Side-chain swaps in a minibinder designed against ISD11

The target is protein ISD11 from Hanseniaspora, and the sequence used may represent one domain of it.

Target sequence: MSAAAKTVLNTSKHLNEQTISSLKASYMNNIQLFTNYNFREYFKRKYSKEFDTLHKEFIANDASAVNHYYKLTEELRLIKRQTIINQLYKFDELIVESK

Starting 79-residue minibinder: DNIIEILVKELKSDIERLKKMASPIASQYLEDKLEELEKLVEKIIQSNSSEETKKLFKKAAFVFLQALKRVYDYEDANN

Modelled complex:
């Protein structure tokens, strides 16, 4: 099965303005919960640029858009897991402070 | 117990993903952070207290984000 044939099928199902916007929102909502300021600002900037690039690729019908979208979809799991760990620590600190 | 085991399994999976992201050229560049992460995983597995385990996970998350930033910085520098 050629990668090009798979890419064309995935474009017709998964890559559109709404799915790009939804993926960006998922990244930004999770990154905003990072407790470290330097990481929060770094990753906000990094993914803002990544999604600007993806959107330009999509509008231009660049063949790379689908692979870029897929890469971003796979990498979201890393960001989500880091958010979970950061939230666990934040909950502990809030409980201690309230007492 | 099951929650800690799940989190350790997921952290190991994330470390393997990080290795794949850095595989071609950046792996030597990341080697110290990957080694630090592997050592932190071992300390989490051997930890006997909930407080130590939480501190170790916090450090692992910090080191993981340092490593991820290093991968992205390398990619950005190699036009």
């Amino acid at each position: 099965m050629s990668a090009a044939a798979k890419t064309v099928l995935n474009t017709s199902k998964h890559l559109n303005e709404q799915t790009i916007s939804s993926l960006k929102a998922s990244y930004m909502n999770n990154i905003q919960l990072f407790t470290n300021y330097n990481f929060r600002e770094y990753f906000k900037r990094k993914y803002s640029k990544e999604f600007d690039t993806l959107h330009k690729e999509f509008i231009a019908n660049d063949a790379s858009a689908v692979n870029h979208y897929y890469k971003l979809t796979e990498e979201l799991r890393l960001i989500k897991r880091q958010t979970i760990i950061n939230q666990l620590y934040k909950f502990d600190e809030l409980i201690v402070e309230s007492k | 117990d099951n929650i800690i085991e799940i989190l350790v399994k997921e952290l190991k999976s994330d470390i393997e993903r990080l290795k794949k992201m850095a595989s071609p050229i950046a792996s030597q560049y990341l080697e110290d952070k990957l080694e630090e992460l592997e050592k932190l995983v071992e300390k989490i597995i051997q930890s006997n207290s909930s407080e130590e385990t939480k501190k170790l996970f916090k450090k692992a998350a910090f080191v993981f984000l340092q490593a991820l930033k290093r991968v992205y910085d390398y990619e950005d520098a190699n036009n």

The site on the target comprises an aromatic patch (F34, F39, Y42, F43 and Y47, with K46), a helical stretch mixing aliphatic and polar residues (E74 to K90), and the loop residues F91 and D92. The binder faces it with its first and third helices, and all swaps are in the binder. Every structure and binding outcome described here comes from computation, not experiment.

The first candidate combines F64L and K69W in the third helix, where F64 rests against target L78 and Q82, and K69 against target Y42. Predicted affinity falls sharply. No reliable bound arrangement emerges; a bulky tryptophan may fit poorly beside Y42, but the two swaps are not separated here.

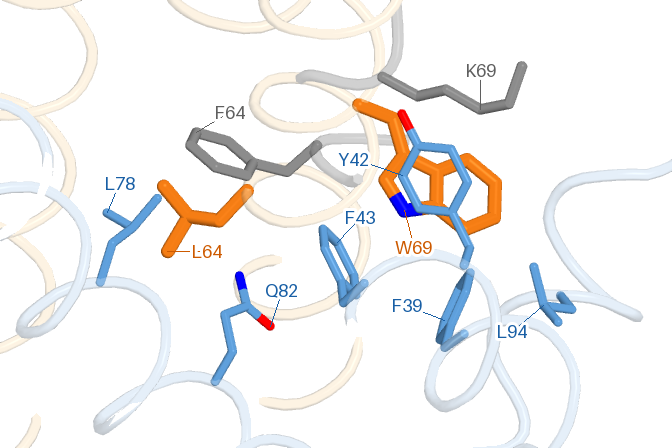
Binder swaps K69W and F64L near target Y42, L78 and Q82, with old side chains gray, new ones orange and target residues blue. Throughout, dashed lines are the polar contacts of just the one model drawn; the description keeps to bonds found in a majority of the models.

The second candidate carries E10L, F62W and Y72L. In the first helix, E10 forms a salt bridge with target R81. In the third, F62 touches target F39, while Y72 lies against target F43, K46 and Y47 and hydrogen-bonds to Y47 and E75. The result is a fall in predicted affinity. All three replacements still touch the target, but the salt bridge and hydrogen bonds are gone, and the binder's own E75 approaches both target K71 and the like-charged target E75. Losing the polar contacts at position 72 may contribute.

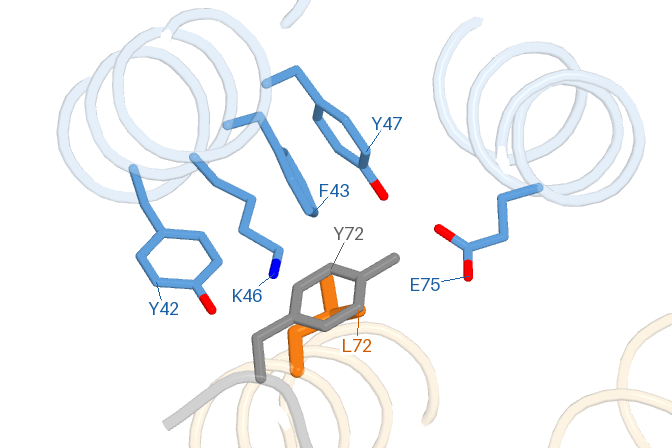
Binder swap Y72L among target Y42, F43, K46, Y47 and E75.

Q66E, K69E and D73Q alter the third helix where Q66 meets target F39, K69 lies on target Y42, and D73 hydrogen-bonds to that tyrosine. Predicted affinity falls far below that of the start. Both glutamates keep the old packing partners, but Q73 only grazes Y42. The lost hydrogen bond and the placement of carboxylates against aromatic rings are plausible costs.

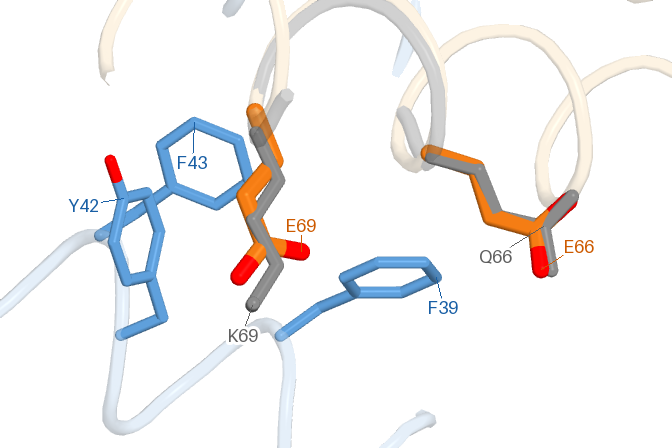
Binder swaps K69E and Q66E beside target F39, Y42 and F43.

E10T, K58P and F64A replace, respectively, the salt bridge to target R81, a third-helix contact with target Y89, and the ring against target L78 and Q82. A large fall in predicted affinity follows, and the binder cannot be placed with confidence. Proline probably disturbs the helix, and alanine may leave a gap.

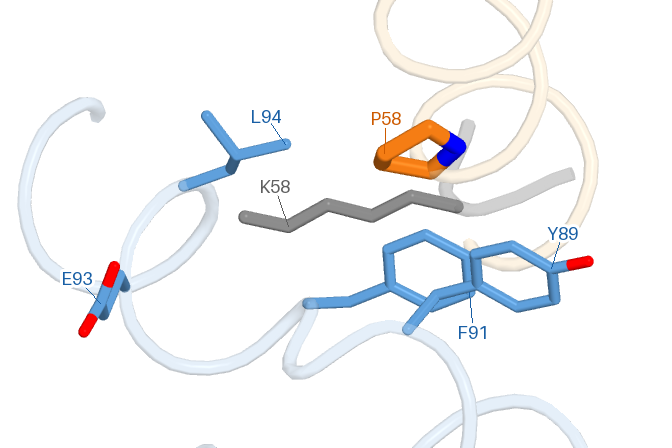
Binder swap K58P near target Y89 and F91.

The fifth candidate pairs A61N with Y72H. In the third helix, A61 touches target I85, and Y72 sits on the aromatic patch, hydrogen-bonded to target Y47 and E75. Predicted affinity rises, and both swaps are carried forward. N61 hydrogen-bonds to target R81 and makes a backbone hydrogen bond with Q82, while H72 contacts target Y42, F43 and K46 and keeps the bond to Y47. Asparagine appears to use polar partners that alanine cannot, and histidine preserves a hydrogen-bonding ring, though neither can be credited alone.

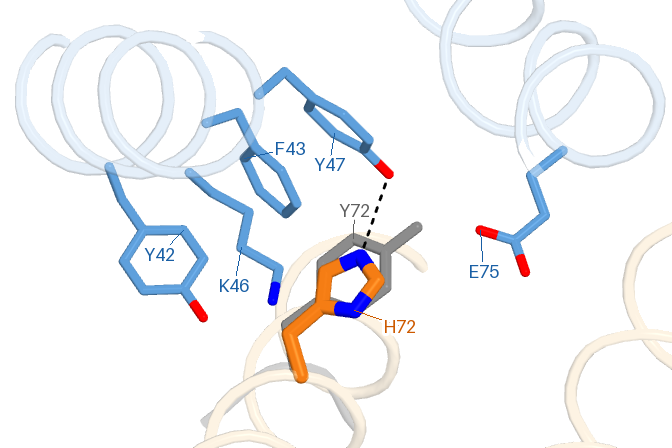
Binder swap Y72H among target Y42, F43, K46, Y47 and E75.

On this new background, L7Y and E10K change the first helix, where L7 nestles against target I85 and L88 and E10 now only brushes target R77 and R81. Predicted affinity falls. Y7 contacts target I84 and L88, and K10 finds no lasting partner. The larger ring may fit less well, and the target's arginines may repel the lysine.

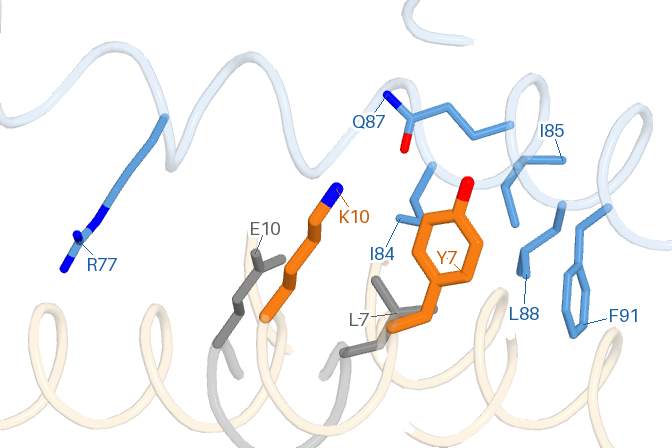
Binder swaps L7Y and E10K near target R77, I84, I85 and L88.

N61Q lengthens the amide that bonds to target R81 and Q82, and L65I reshapes the leucine lying among target F34, F39, F43 and Q82. Here predicted affinity falls steeply. Q61 still forms hydrogen bonds, now to target N86 and the Q82 backbone, but I65 no longer reaches target F34, and binder L11 and F64 lose target R81. Even conservative changes in length or branching may upset the fit in this region.

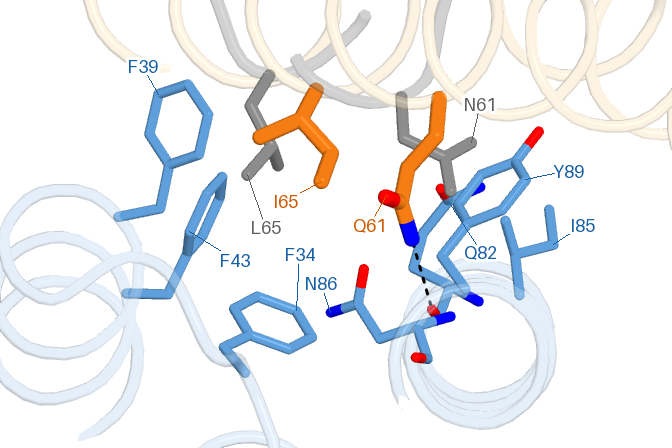
Binder swaps L65I and N61Q with target F34, F39, F43, Q82 and N86.

The eighth candidate contains E10V, N61L and D73R. Beforehand, E10 skims the target arginines, N61 bonds to target R81 and Q82, and D73 bonds to target Y42. Predicted affinity falls greatly, with no dependable model of the complex. Leucine cannot supply the amide's hydrogen bonds, and arginine reverses a charge in the vicinity of target K46; either could matter.

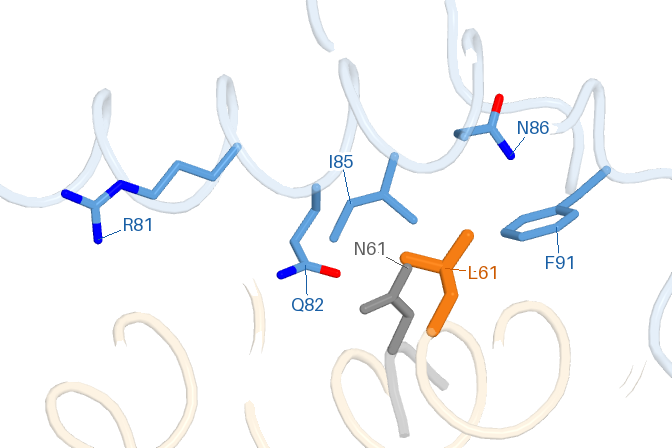
Binder swap N61L near target R81, Q82, I85 and N86.

R17H and F57Y come next. First-helix R17 forms a salt bridge with target E74 and leans on L78, while third-helix F57 touches target I85. Relative to the best design so far, predicted affinity falls. H17 touches both former partners without the salt bridge, and Y57 reaches target I84 as well as I85. Other contacts are both gained and lost, leaving the cause unclear.

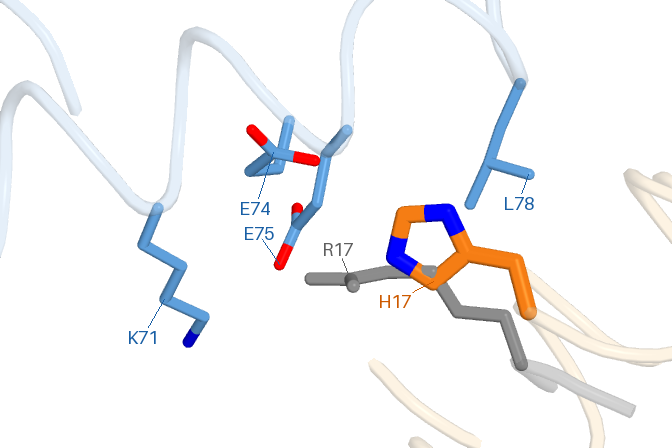
Binder swap R17H beside target E74, E75 and L78.

R17N shortens that same partner of target E74 and L78, and F62S removes the ring that meets target F39. The fall in predicted affinity is large. N17 makes only glancing contact with target R77 and L78, as does S62 with target F39, suggesting that these side chains are too short to cover the hydrophobic surface.

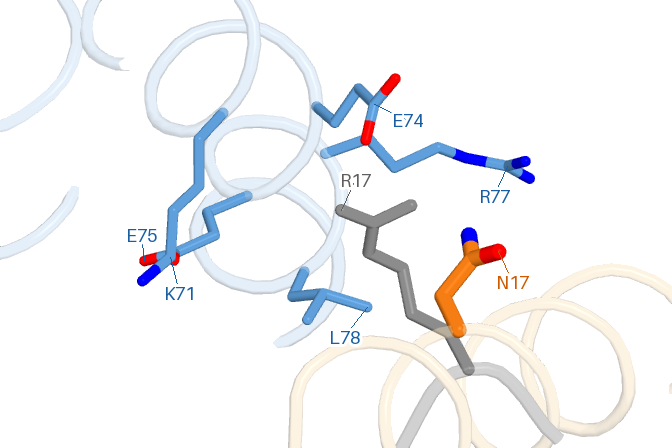
Binder swap R17N beside target E74, R77 and L78.

The eleventh candidate combines N2E, R17Q and K58R. N2 has no persistent target contact, R17 engages target E74 and L78, and K58 lightly brushes target I85, N86 and Y89. Predicted affinity rises, so all three swaps join the best design so far. R58 lies against target Y89, hydrogen-bonds to the backbone of Y89 and F91, and forms a salt bridge with D92. Q17 retains target L78 and bonds to the E74 backbone, while E2 remains unengaged. Arginine's branched, hydrogen-donating tip seems well suited to the target loop, although its effect is not isolated.

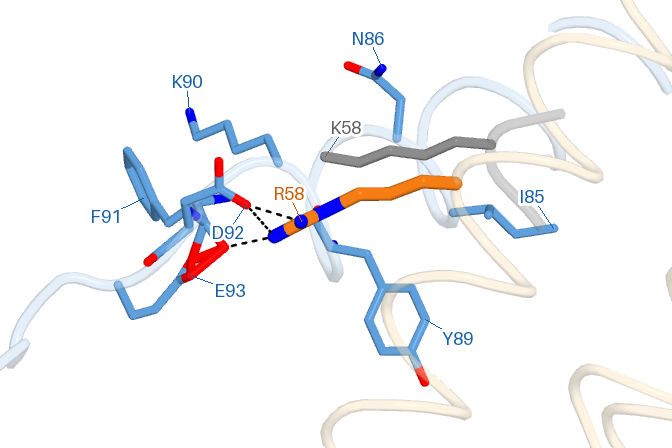
Binder swap K58R with target Y89, K90, F91 and D92.

Q17E, K54R and K69P change the glutamine bonded to the target E74 backbone and the third-helix lysines resting on target Y89 and Y42, respectively. Predicted affinity falls sharply. No trustworthy placement is obtained, but proline within a helix and a new negative charge near target E74 are both likely liabilities.

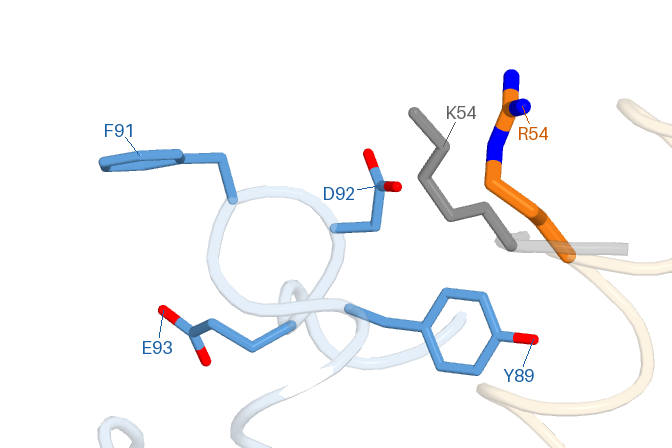
Binder swap K54R near target Y89, F91 and D92.

K9E, E10F and F64L make up the thirteenth candidate. K9 has no regular partner, E10 lies against target R81, and F64 against target L78 and Q82. This combination brings a rise in predicted affinity and is kept. F10 covers target R81 and I84, L64 retains both of its predecessor's partners, and E9 stays off the interface. Binder D14 and Q17 also gain hydrogen bonds to target Q82 and R81, respectively. The new ring may help by burying nonpolar surface. That F64L is accommodated here points toward K69W as the first candidate's problem, although the backgrounds differ.

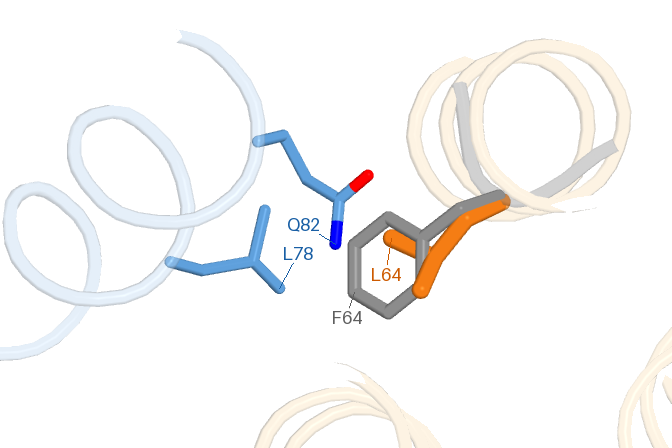
Binder swap F64L against target L78 and Q82.

Another candidate introduces S13T, D14Y and R58E. In the first helix, S13 grazes target R81, while D14 forms a salt bridge with it, touches target L78 and bonds to Q82; R58 holds the target segment from Y89 to D92. Predicted affinity falls steeply, and the bound arrangement becomes uncertain. Removing both salt bridges and setting a glutamate near target D92 could account for this.

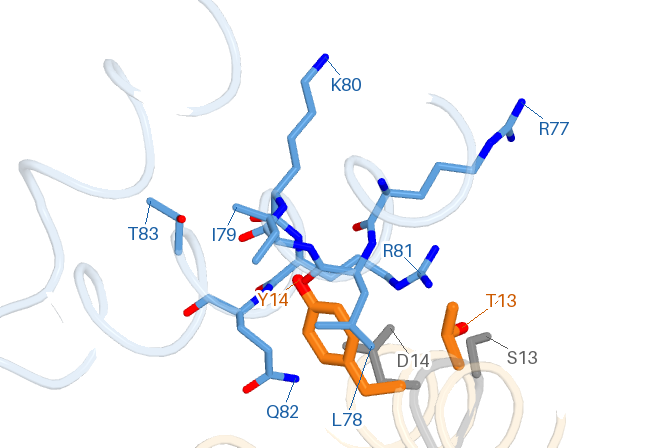
Binder swaps D14Y and S13T, laid onto the earlier design's pose, near target R77, L78, R81 and Q82.

D14Y also appears with L7N and Q66A. The residues replaced are the salt-bridge partner of target R81, the leucine against target L88 and Y89, and the glutamine on target F39. Again predicted affinity falls a long way, without a credible complex. The recurrence of D14Y suggests that the aspartate matters, but lost packing at positions 7 and 66 may contribute too.

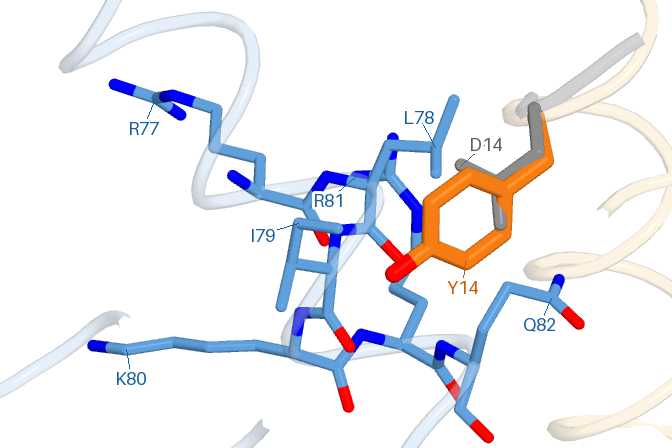
Binder swap D14Y, superimposed on the earlier design's pose, near target L78, R81 and Q82.

L11F, D14H and L18E run along the first helix, where L11 touches target I85, D14 pairs with target R81, and L18 meets target L78. Predicted affinity falls heavily, and the new contacts cannot be reliably assigned. Crowding at position 11, loss of the salt bridge and a charge against hydrophobic L78 are all possible causes.

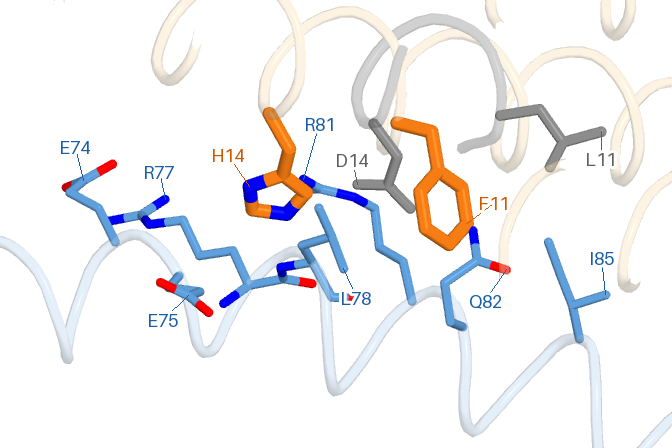
Binder swaps D14H and L11F, overlaid on the earlier design's pose, near target L78, R81, Q82 and I85.

The best design overall is the thirteenth candidate, which carries N2E, K9E, E10F, R17Q, K58R, A61N, F64L and Y72H. Its predicted affinity is far above that of the start, and its interface is modelled with confidence.

Final sequence: DEIIEILVEFLKSDIEQLKKMASPIASQYLEDKLEELEKLVEKIIQSNSSEETKKLFRKANFVLLQALKRVHDYEDANN

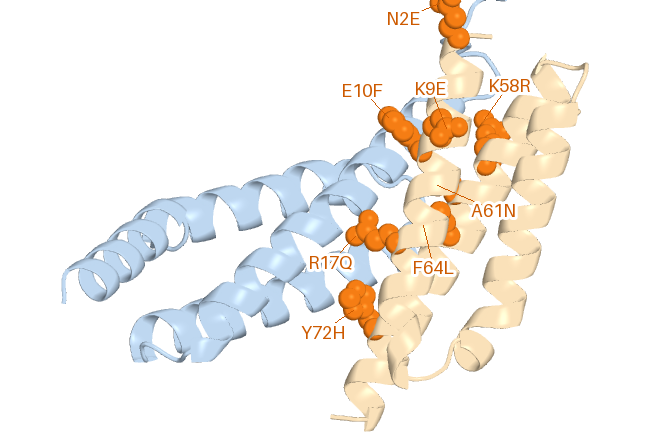
The whole final complex, with the target pale blue, the binder pale orange and side chains that differ from the start as orange spheres.

Because the swaps come in groups, preferences at single positions are inferences. Along the binder's first helix, the predictions favor hydrophobic L7, F10, L11 and L18 over the target surface formed by L78, I84, I85 and L88. Among them sit an aspartate at 14, paired with target R81, and a glutamine at 17, long enough to reach target L78 and the E74 backbone.

Along the third helix, they favor arginine at 58 for the target backbone and D92, a short amide at 61 for target Q82 and N86, and a substantial nonpolar residue at 64. Binder F62, L65 and L68 cover the aromatic patch, a hydrogen-bonding ring at 72 meets target Y47, and aspartates at 73 and 76 engage target Y42 and K46. The predictions disfavor combinations that put proline in this helix, replace binder D14, shrink F62, reshape N61 and L65, or introduce acidic side chains against the target's aromatic patch, E74, L78 or D92.